The target is a carboxypeptidase regulatory-like domain-containing protein from Flavobacterium.

Target sequence: MKRLTGIIITALFISCDCYRVVTGITIAKETKAPIKDVLVYNKKDKEYTNVYTDSLGDFKLADINGGILRCPPMNIVIEAEGYVIKEDTIPAGSNKIIELEKIKTN

Starting nanobody, numbered sequentially: EVQLLESGGGEVQPGGSLRLSCAASGFTVSENDMSWYRQAPGKQREWVSTITSGGGTYYAESVKGRFTISRDNAKNTLYLQMSSLRAEDTAVYYCATILEDRDGDYSNHQIYWGQGTLVTVKP

Predicted starting complex, target first:
């Protein structure tokens, strides 16, 4: 008589909501000049998590997100007229330089 | 530790010239992109010019052909030669650089500003 002993492992995943802030500076790759009025948004929430860069190219995005052990990085999309659309990932609490390439017809 | 000190501002007549200097310490000018910005009274600070670490020079359209950015690597100093000055060039001029600020696993960059030097072009 063989007993099949099953071990049910219940994995408890602890997630907590965190206030996630990412910041950065948008600059032109060639000139290193800041780019004003660049649209920056959370890829997963364009409608509610978006901002435009200021005259120094600065942006700040914030949301509430669930995470395991820490706030996950934010996946962002960066759009500016005359520049190639860029996707990037910024760790929570960090600042990143975002270099945009001009569309070659400019 | 990082310091940027602008000098050379003053009063000039339209069509005049000035040379601005920015003495840097705490980092190497030739290894970094260096920029000039300006802020006129009541306006937002705006980009004027950049010299890249590779030596490429770039200018805002409003100053092209009138301003020349340069550096002296031995003196660790950035310059802006301004000529054909106009009333609209009146502003406080700032030198600036972006440096990486290490914080564990995070890639952080921070813009550093000097205190500024006032340029006044009389109407």
């Amino acid at each position: 008589m063989k007993r099949l002993t099953g071990i049910i492992i219940t994995a408890l995943f602890i997630s907590c909501d965190c206030y996630r802030v990412v910041t950065g500076i948008t600059i032109a790759k060639e000139t290193k000049a800041p780019i004003k009025d660049v649209l920056v948004y959370n890829k997963k929430d364009k409608e509610y998590t978006n901002v435009y860069t200021d005259s120094l190219g600065d942006f700040k995005l914030a949301d509430i997100n669930g995470g395991i052990l820490r706030c996950p990085p934010m996946n962002i999309v960066i759009e500016a007229e005359g520049y190639v659309i860029k996707e990037d990932t910024i760790p929570a609490g960090s600042n990143k330089i975002i270099e945009l390439e001009k569309i070659k017809t400019n | 530790e990082v310091q940027l000190l602008e000098s050379g501002g003053g009063e000039v007549q339209p069509g005049g010239s000035l040379r601005l200097s920015c003495a840097a310490s705490g980092f190497t000018v030739s290894e970094n992109d260096m920029s000039w910005y300006r802020q006129a009274p009541g306006k937002q600070r705006e980009w004027v010019s950049t010299i890249t670490s590779g030596g490429g020079t770039y200018y805002a359209e409003s100053v092209k052909g009138r301003f020349t950015i340069s550096r002296d690597n031995a003196k660790n100093t950035l310059y802006l030669q301004m000529s054909s000055l106009r009333a609209e060039d009146t502003a406080v001029y700032y030198c600036a650089t972006i440096l990486e600020d290490r914080d564990g696993d995070y890639s952080n960059h921070q813009i550093y500003w000097g205190q500024g030097t006032l340029v006044t072009v009389k109407p």

All structures and binding outcomes here are a model's predictions, not measurements.

## Round 1: positions 58 and 108

The nanobody takes Y to I at position 58 in CDR2 and N to V at position 108 in CDR3. Y58 rests against target E30 and T31, and N108 hydrogen-bonds to the target's N95 backbone. The variant is a far poorer predicted binder, so the start remains the working design. The model cannot place it reliably; losing either the ring or the amide could be responsible.

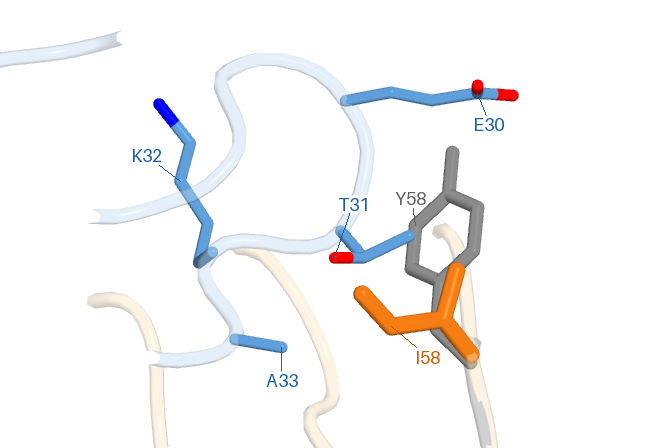
Y (gray) to I (orange) at position 58, overlaid on the earlier pose, with target E30 through A33 in blue. Throughout, dashed lines are the polar contacts of just the one model drawn; only those that persist from model to model count as bonds in the text.

## Round 2: position 110

Q to R at position 110 changes a CDR3 residue with no lasting target contact. Predicted binding is about the same, and the substitution is dropped. Arginine finds no steady partner either, probably explaining the indifference.

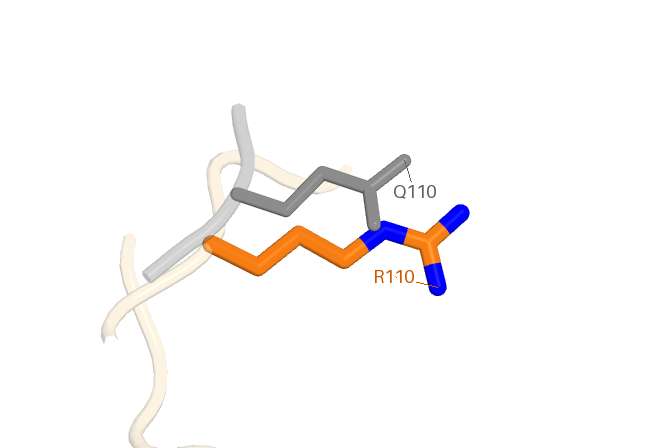
Q to R at position 110, with no target residue near enough to draw.

## Round 3: positions 50 and 107

T to V at position 50 in CDR2 accompanies S to A at position 107 in CDR3. T50 lies against target K32, while S107 grazes target N95. By the model, this variant is far less likely to bind, and it is discarded. No reliable complex emerges. Each substitution removes a hydroxyl, and either loss might matter.

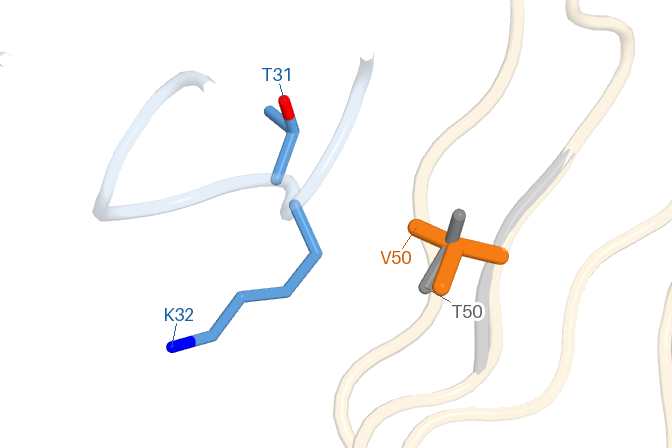
T to V at position 50, overlaid on the earlier pose beside target T31 and K32.

## Round 4: positions 50 and 58

T to E at position 50 and Y to H at position 58 alter residues that together cover target E30 through K32. The pair gives a much poorer predicted binder and is dropped. Its placement is uncertain. Glutamate might complement K32 in charge yet be too long, or histidine may cover the loop less well.

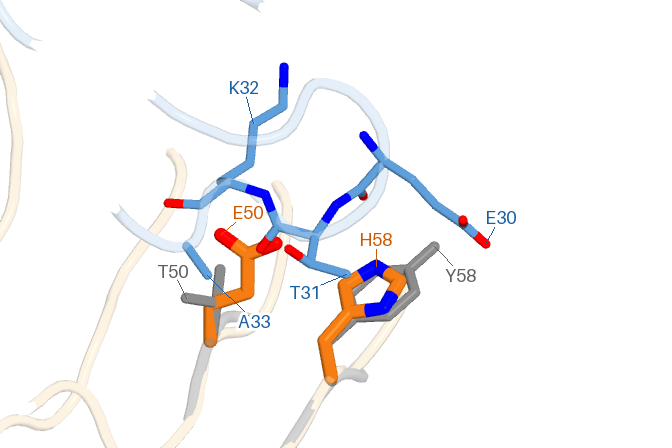
T to E at position 50 and Y to H at position 58, on the earlier pose beside target E30 through A33.

## Round 5: positions 109 and 110

CDR3 takes H to E at position 109 and Q to R at position 110. Only H109 has a steady partner, target I97. The variant is about as likely to bind, by the model, and is not kept. E109 retains I97, hydrogen-bonds to its backbone, and bonds through its own backbone to target N95, which R110 brushes. The contacts do not explain the lack of gain.

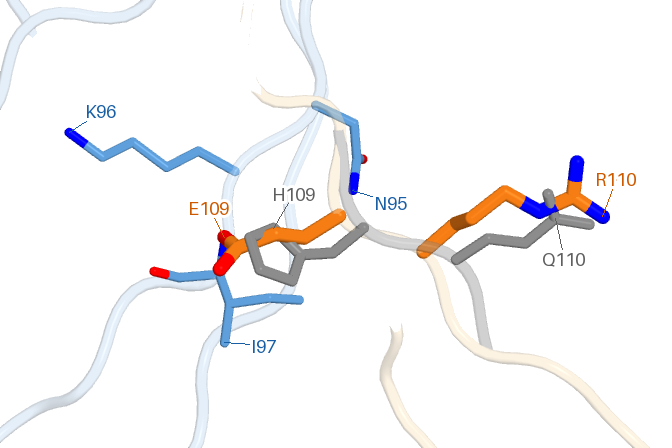
H to E at position 109 and Q to R at position 110, with target N95, K96 and I97.

## Round 6: positions 52 and 106

Next come T to Y at position 52 in CDR2 and Y to L at position 106 in CDR3. T52 skims target E30 and K32; Y106 leans on target P91. This is a far poorer predicted binder, and the working design stands. The model finds no convincing arrangement. Tyrosine at 52 could crowd the target loop, though this round cannot separate the substitutions.

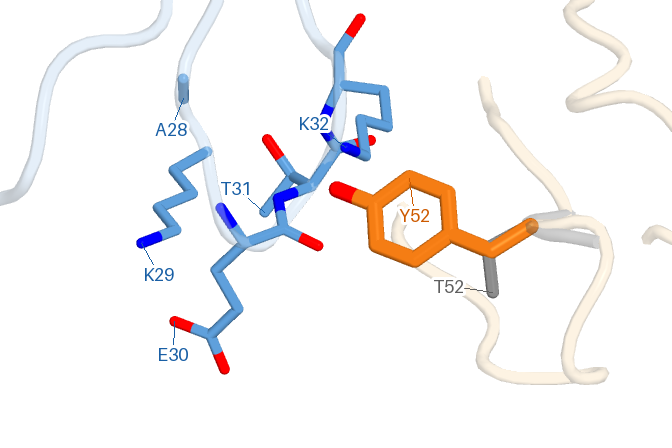
T to Y at position 52, overlaid on the earlier pose beside target A28 through K32.

## Round 7: position 58

Y to R at position 58 replaces the ring lying on target E30 and T31. This alone makes the nanobody far less likely to bind, by the model, so tyrosine stays. No dependable contacts can be assigned. The site seems to value a flat aromatic surface over a charge complementary to E30.

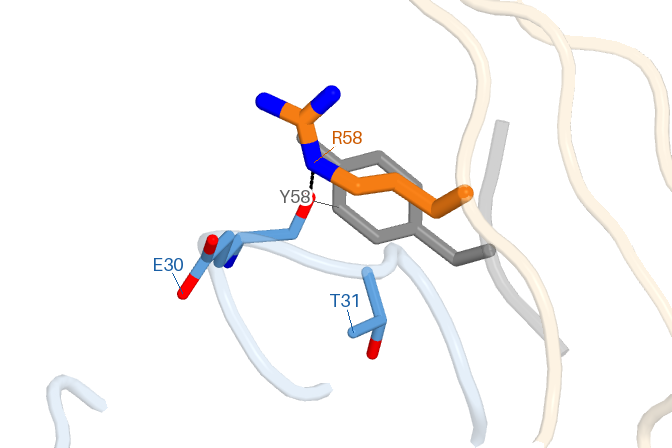
Y to R at position 58, with target E30 and T31.

## Round 8: position 106

Y to L at position 106 now comes alone, removing the ring against target P91. The result is a better predicted binder and becomes the working design. Leucine only grazes P91, but binder H109 gains a main-chain hydrogen bond with target N95. Perhaps the smaller residue lets CDR3 settle against that strand. This also implicates tyrosine at 52 in round 6.

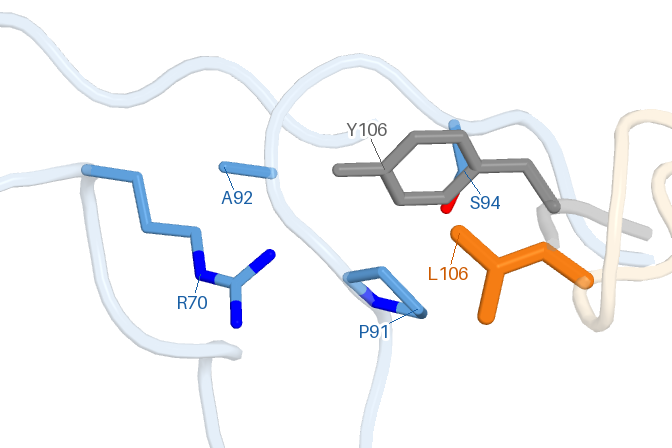
Y to L at position 106, with target R70, P91, A92 and S94.

## Round 9: positions 33 and 58

D to R at position 33 in CDR1 joins Y to H at position 58. D33 forms a salt bridge with target K32, and Y58 covers target E30 and T31. Binding is far less likely, by the model, and neither is kept. The complex is poorly defined. Arginine plausibly repels K32, but histidine may contribute too.

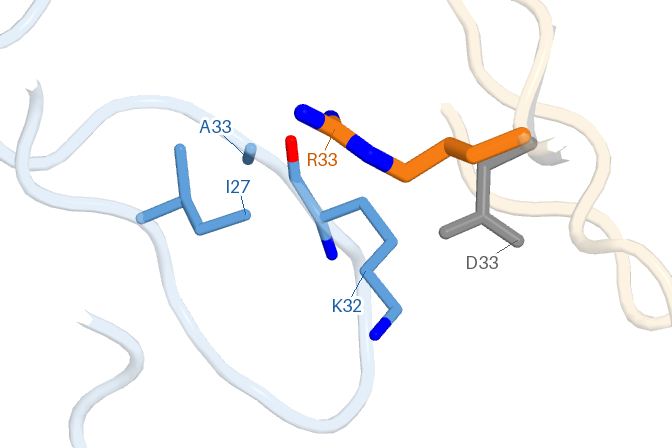
D to R at position 33, on the earlier pose beside target I27, K32 and A33.

## Round 10: positions 53 and 109

The substitutions are S to T at position 53 in CDR2 and H to A at position 109. S53 has no steady partner; H109 touches target I97 and pairs with the N95 backbone. This better predicted binder becomes the working design. A109 preserves those contacts and adds a bond from its backbone to N95, while binder E100 reaches I97. T53 stays unengaged, so a closer fit around alanine is a plausible, though unisolated, explanation.

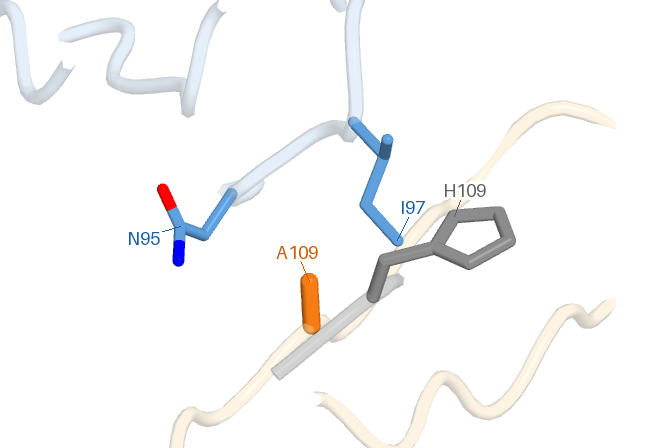
H to A at position 109, with target N95 and I97.

## Round 11: position 109

A to F at position 109 enlarges the residue bonded to target N95 and touching I97. It yields a poorer predicted binder, so alanine stays. F109 still meets both, and binder I111 gains target I25, but the main-chain pairing with N95 and E100's contact with I97 disappear. The ring probably props CDR3 away from the strand.

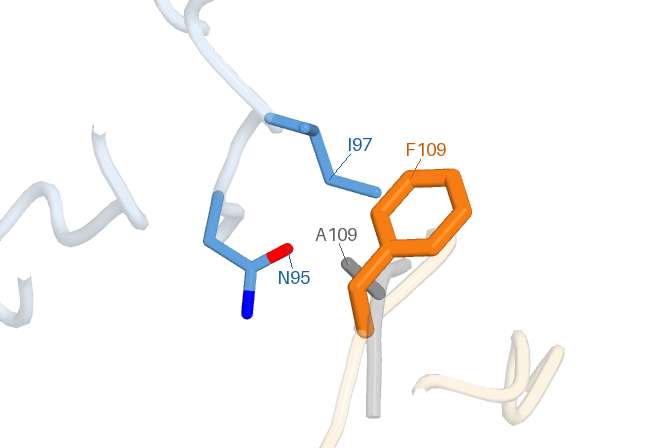
A to F at position 109, with target N95 and I97.

## Round 12: positions 105 and 109

CDR3 takes D to I at position 105, which skims target P91, and A to L at position 109, against target N95 and I97. By the model, the variant is much less likely to bind, and it is dropped. The nanobody shifts: I105 has no steady partner, and L109 keeps I97 but loses N95. Binder T50 gains a bond to target T31, while E100 and framework W113 lose target I97 and L56 respectively. Bulk at 109 may again interfere, though losing D105 could also matter.

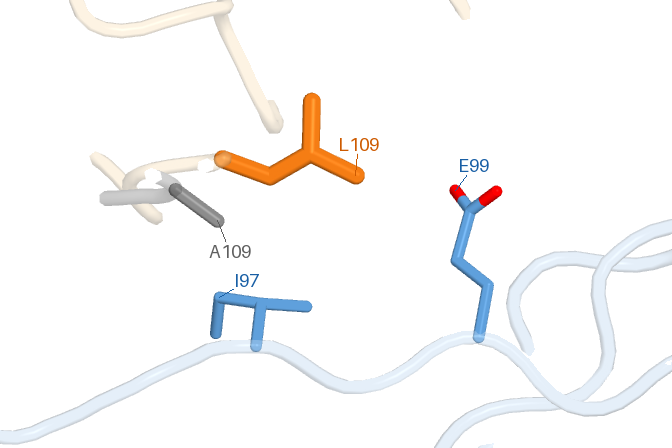
A to L at position 109, with the old binder overlaid on the new pose beside target I97 and E99.

## Round 13: positions 98 and 107

I to L at position 98 accompanies S to I at position 107, both in CDR3. I98 touches target I25 and I97; S107 meets target K96 and pairs with the N95 backbone. The variant is more likely to bind, by the model, and both substitutions carry forward.

Those contacts survive. L98 adds target I27, while I107 adds target P91 and a backbone hydrogen bond to S94. Binder T50 and E100 now bond to the backbones of target T31 and I97 respectively. Fuller hydrophobic packing probably helps, but neither substitution can be credited alone.

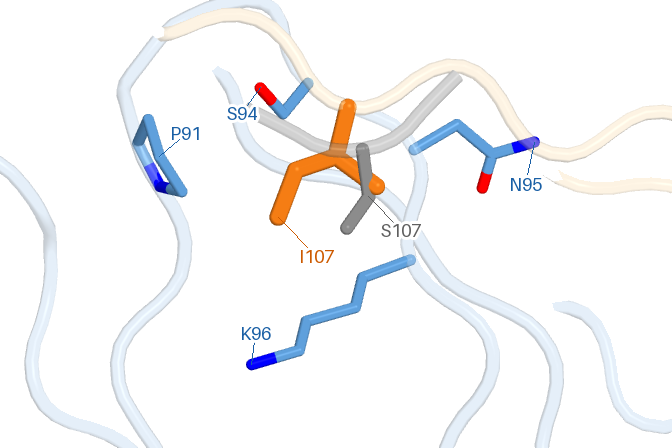
S to I at position 107, with target P91, S94, N95 and K96.

## Round 14: positions 50 and 106

T to D at position 50 comes with L to S at position 106. T50 bonds to target T31 and touches K32; L106 now lies on target G93. The result, a far poorer predicted binder, is discarded. It has no trustworthy placement. Aspartate may fit threonine's niche badly, or serine may offer too little nonpolar surface.

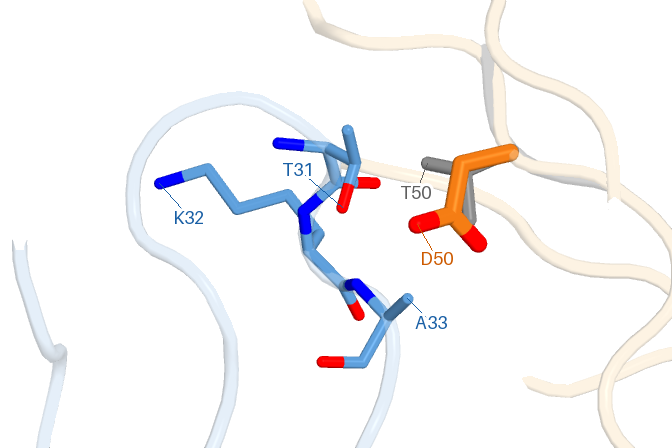
T to D at position 50, on the earlier pose beside target T31, K32 and A33.

## Round 15: positions 33 and 50

D to Y at position 33 and T to H at position 50 replace the salt bridge partner of target K32 and the hydrogen bond partner of T31. By the model, binding is far less likely, and the working design stands. The interface cannot be read reliably; lost charge pairing and crowding are both plausible.

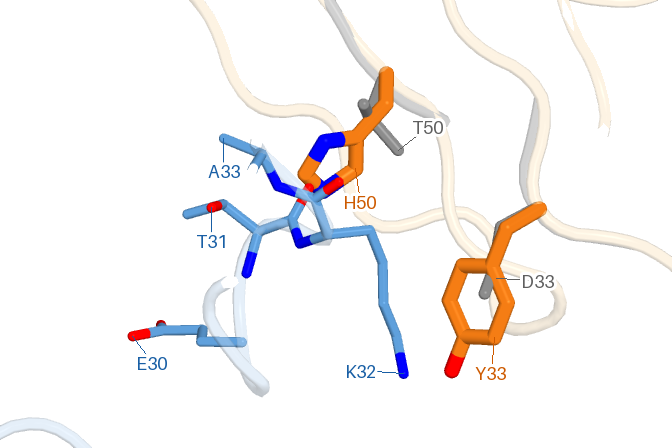
D to Y at position 33 and T to H at position 50, on the earlier pose beside target E30 through A33.

## Round 16: positions 53 and 111

T to K at position 53 and I to V at position 111, in CDR3, change residues without steady target contacts. The variant is a comparable predicted binder and is not kept. K53 remains unengaged and V111 only brushes target I25, suggesting both are peripheral.

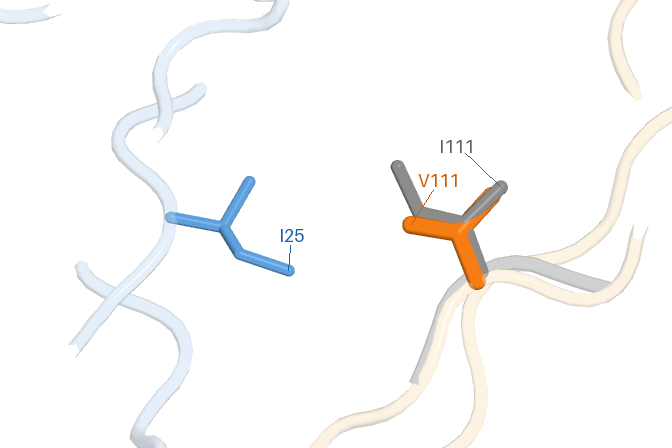
I to V at position 111, with target I25.

## What the target wants

The best design, from round 13, is a far better predicted binder than the start and carries T53, L98, L106, I107 and A109.

Final sequence: EVQLLESGGGEVQPGGSLRLSCAASGFTVSENDMSWYRQAPGKQREWVSTITTGGGTYYAESVKGRFTISRDNAKNTLYLQMSSLRAEDTAVYYCATLLEDRDGDLINAQIYWGQGTLVTVKP

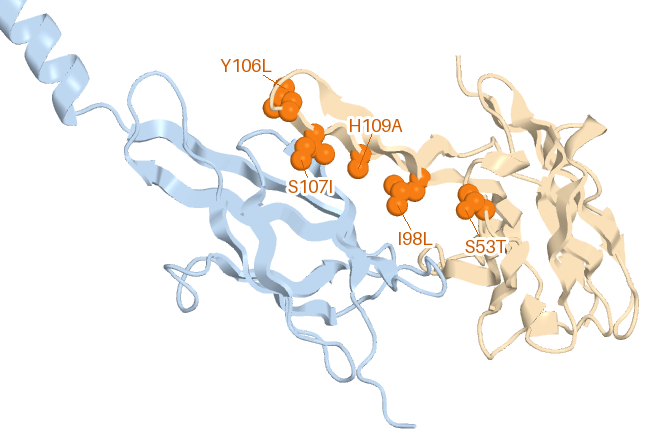
The final complex, with the target pale blue, the binder pale orange and changed side chains as orange spheres.

The predictions favor a CDR3 lying close along the target's S94 to I97 strand, with binder positions 107 and 109 pairing backbone to backbone with N95. Alanine suits 109; glutamate appears tolerated, but variants with large hydrophobic residues there fare worse. Nearby, the best design uses aliphatic side chains: L98 against target I25, I27 and I97, L106 on G93, and I107 on P91 and K96. Binder E100 bonds to the target's I97 backbone, and D105 forms a salt bridge with target R70.

At the target's E30 to P34 loop, the predictions favor the binder's original residues: acidic D33 for K32, small hydroxyl-bearing T50 for T31, and aromatic Y58 over E30 and T31. Framework Y37, Q44, W47 and W113, never varied, cover target A33, P34, S55 and L56. The model argues against tyrosine at binder position 52 and against disturbing 33, 50 or 58, although of those three only 58 is tested alone.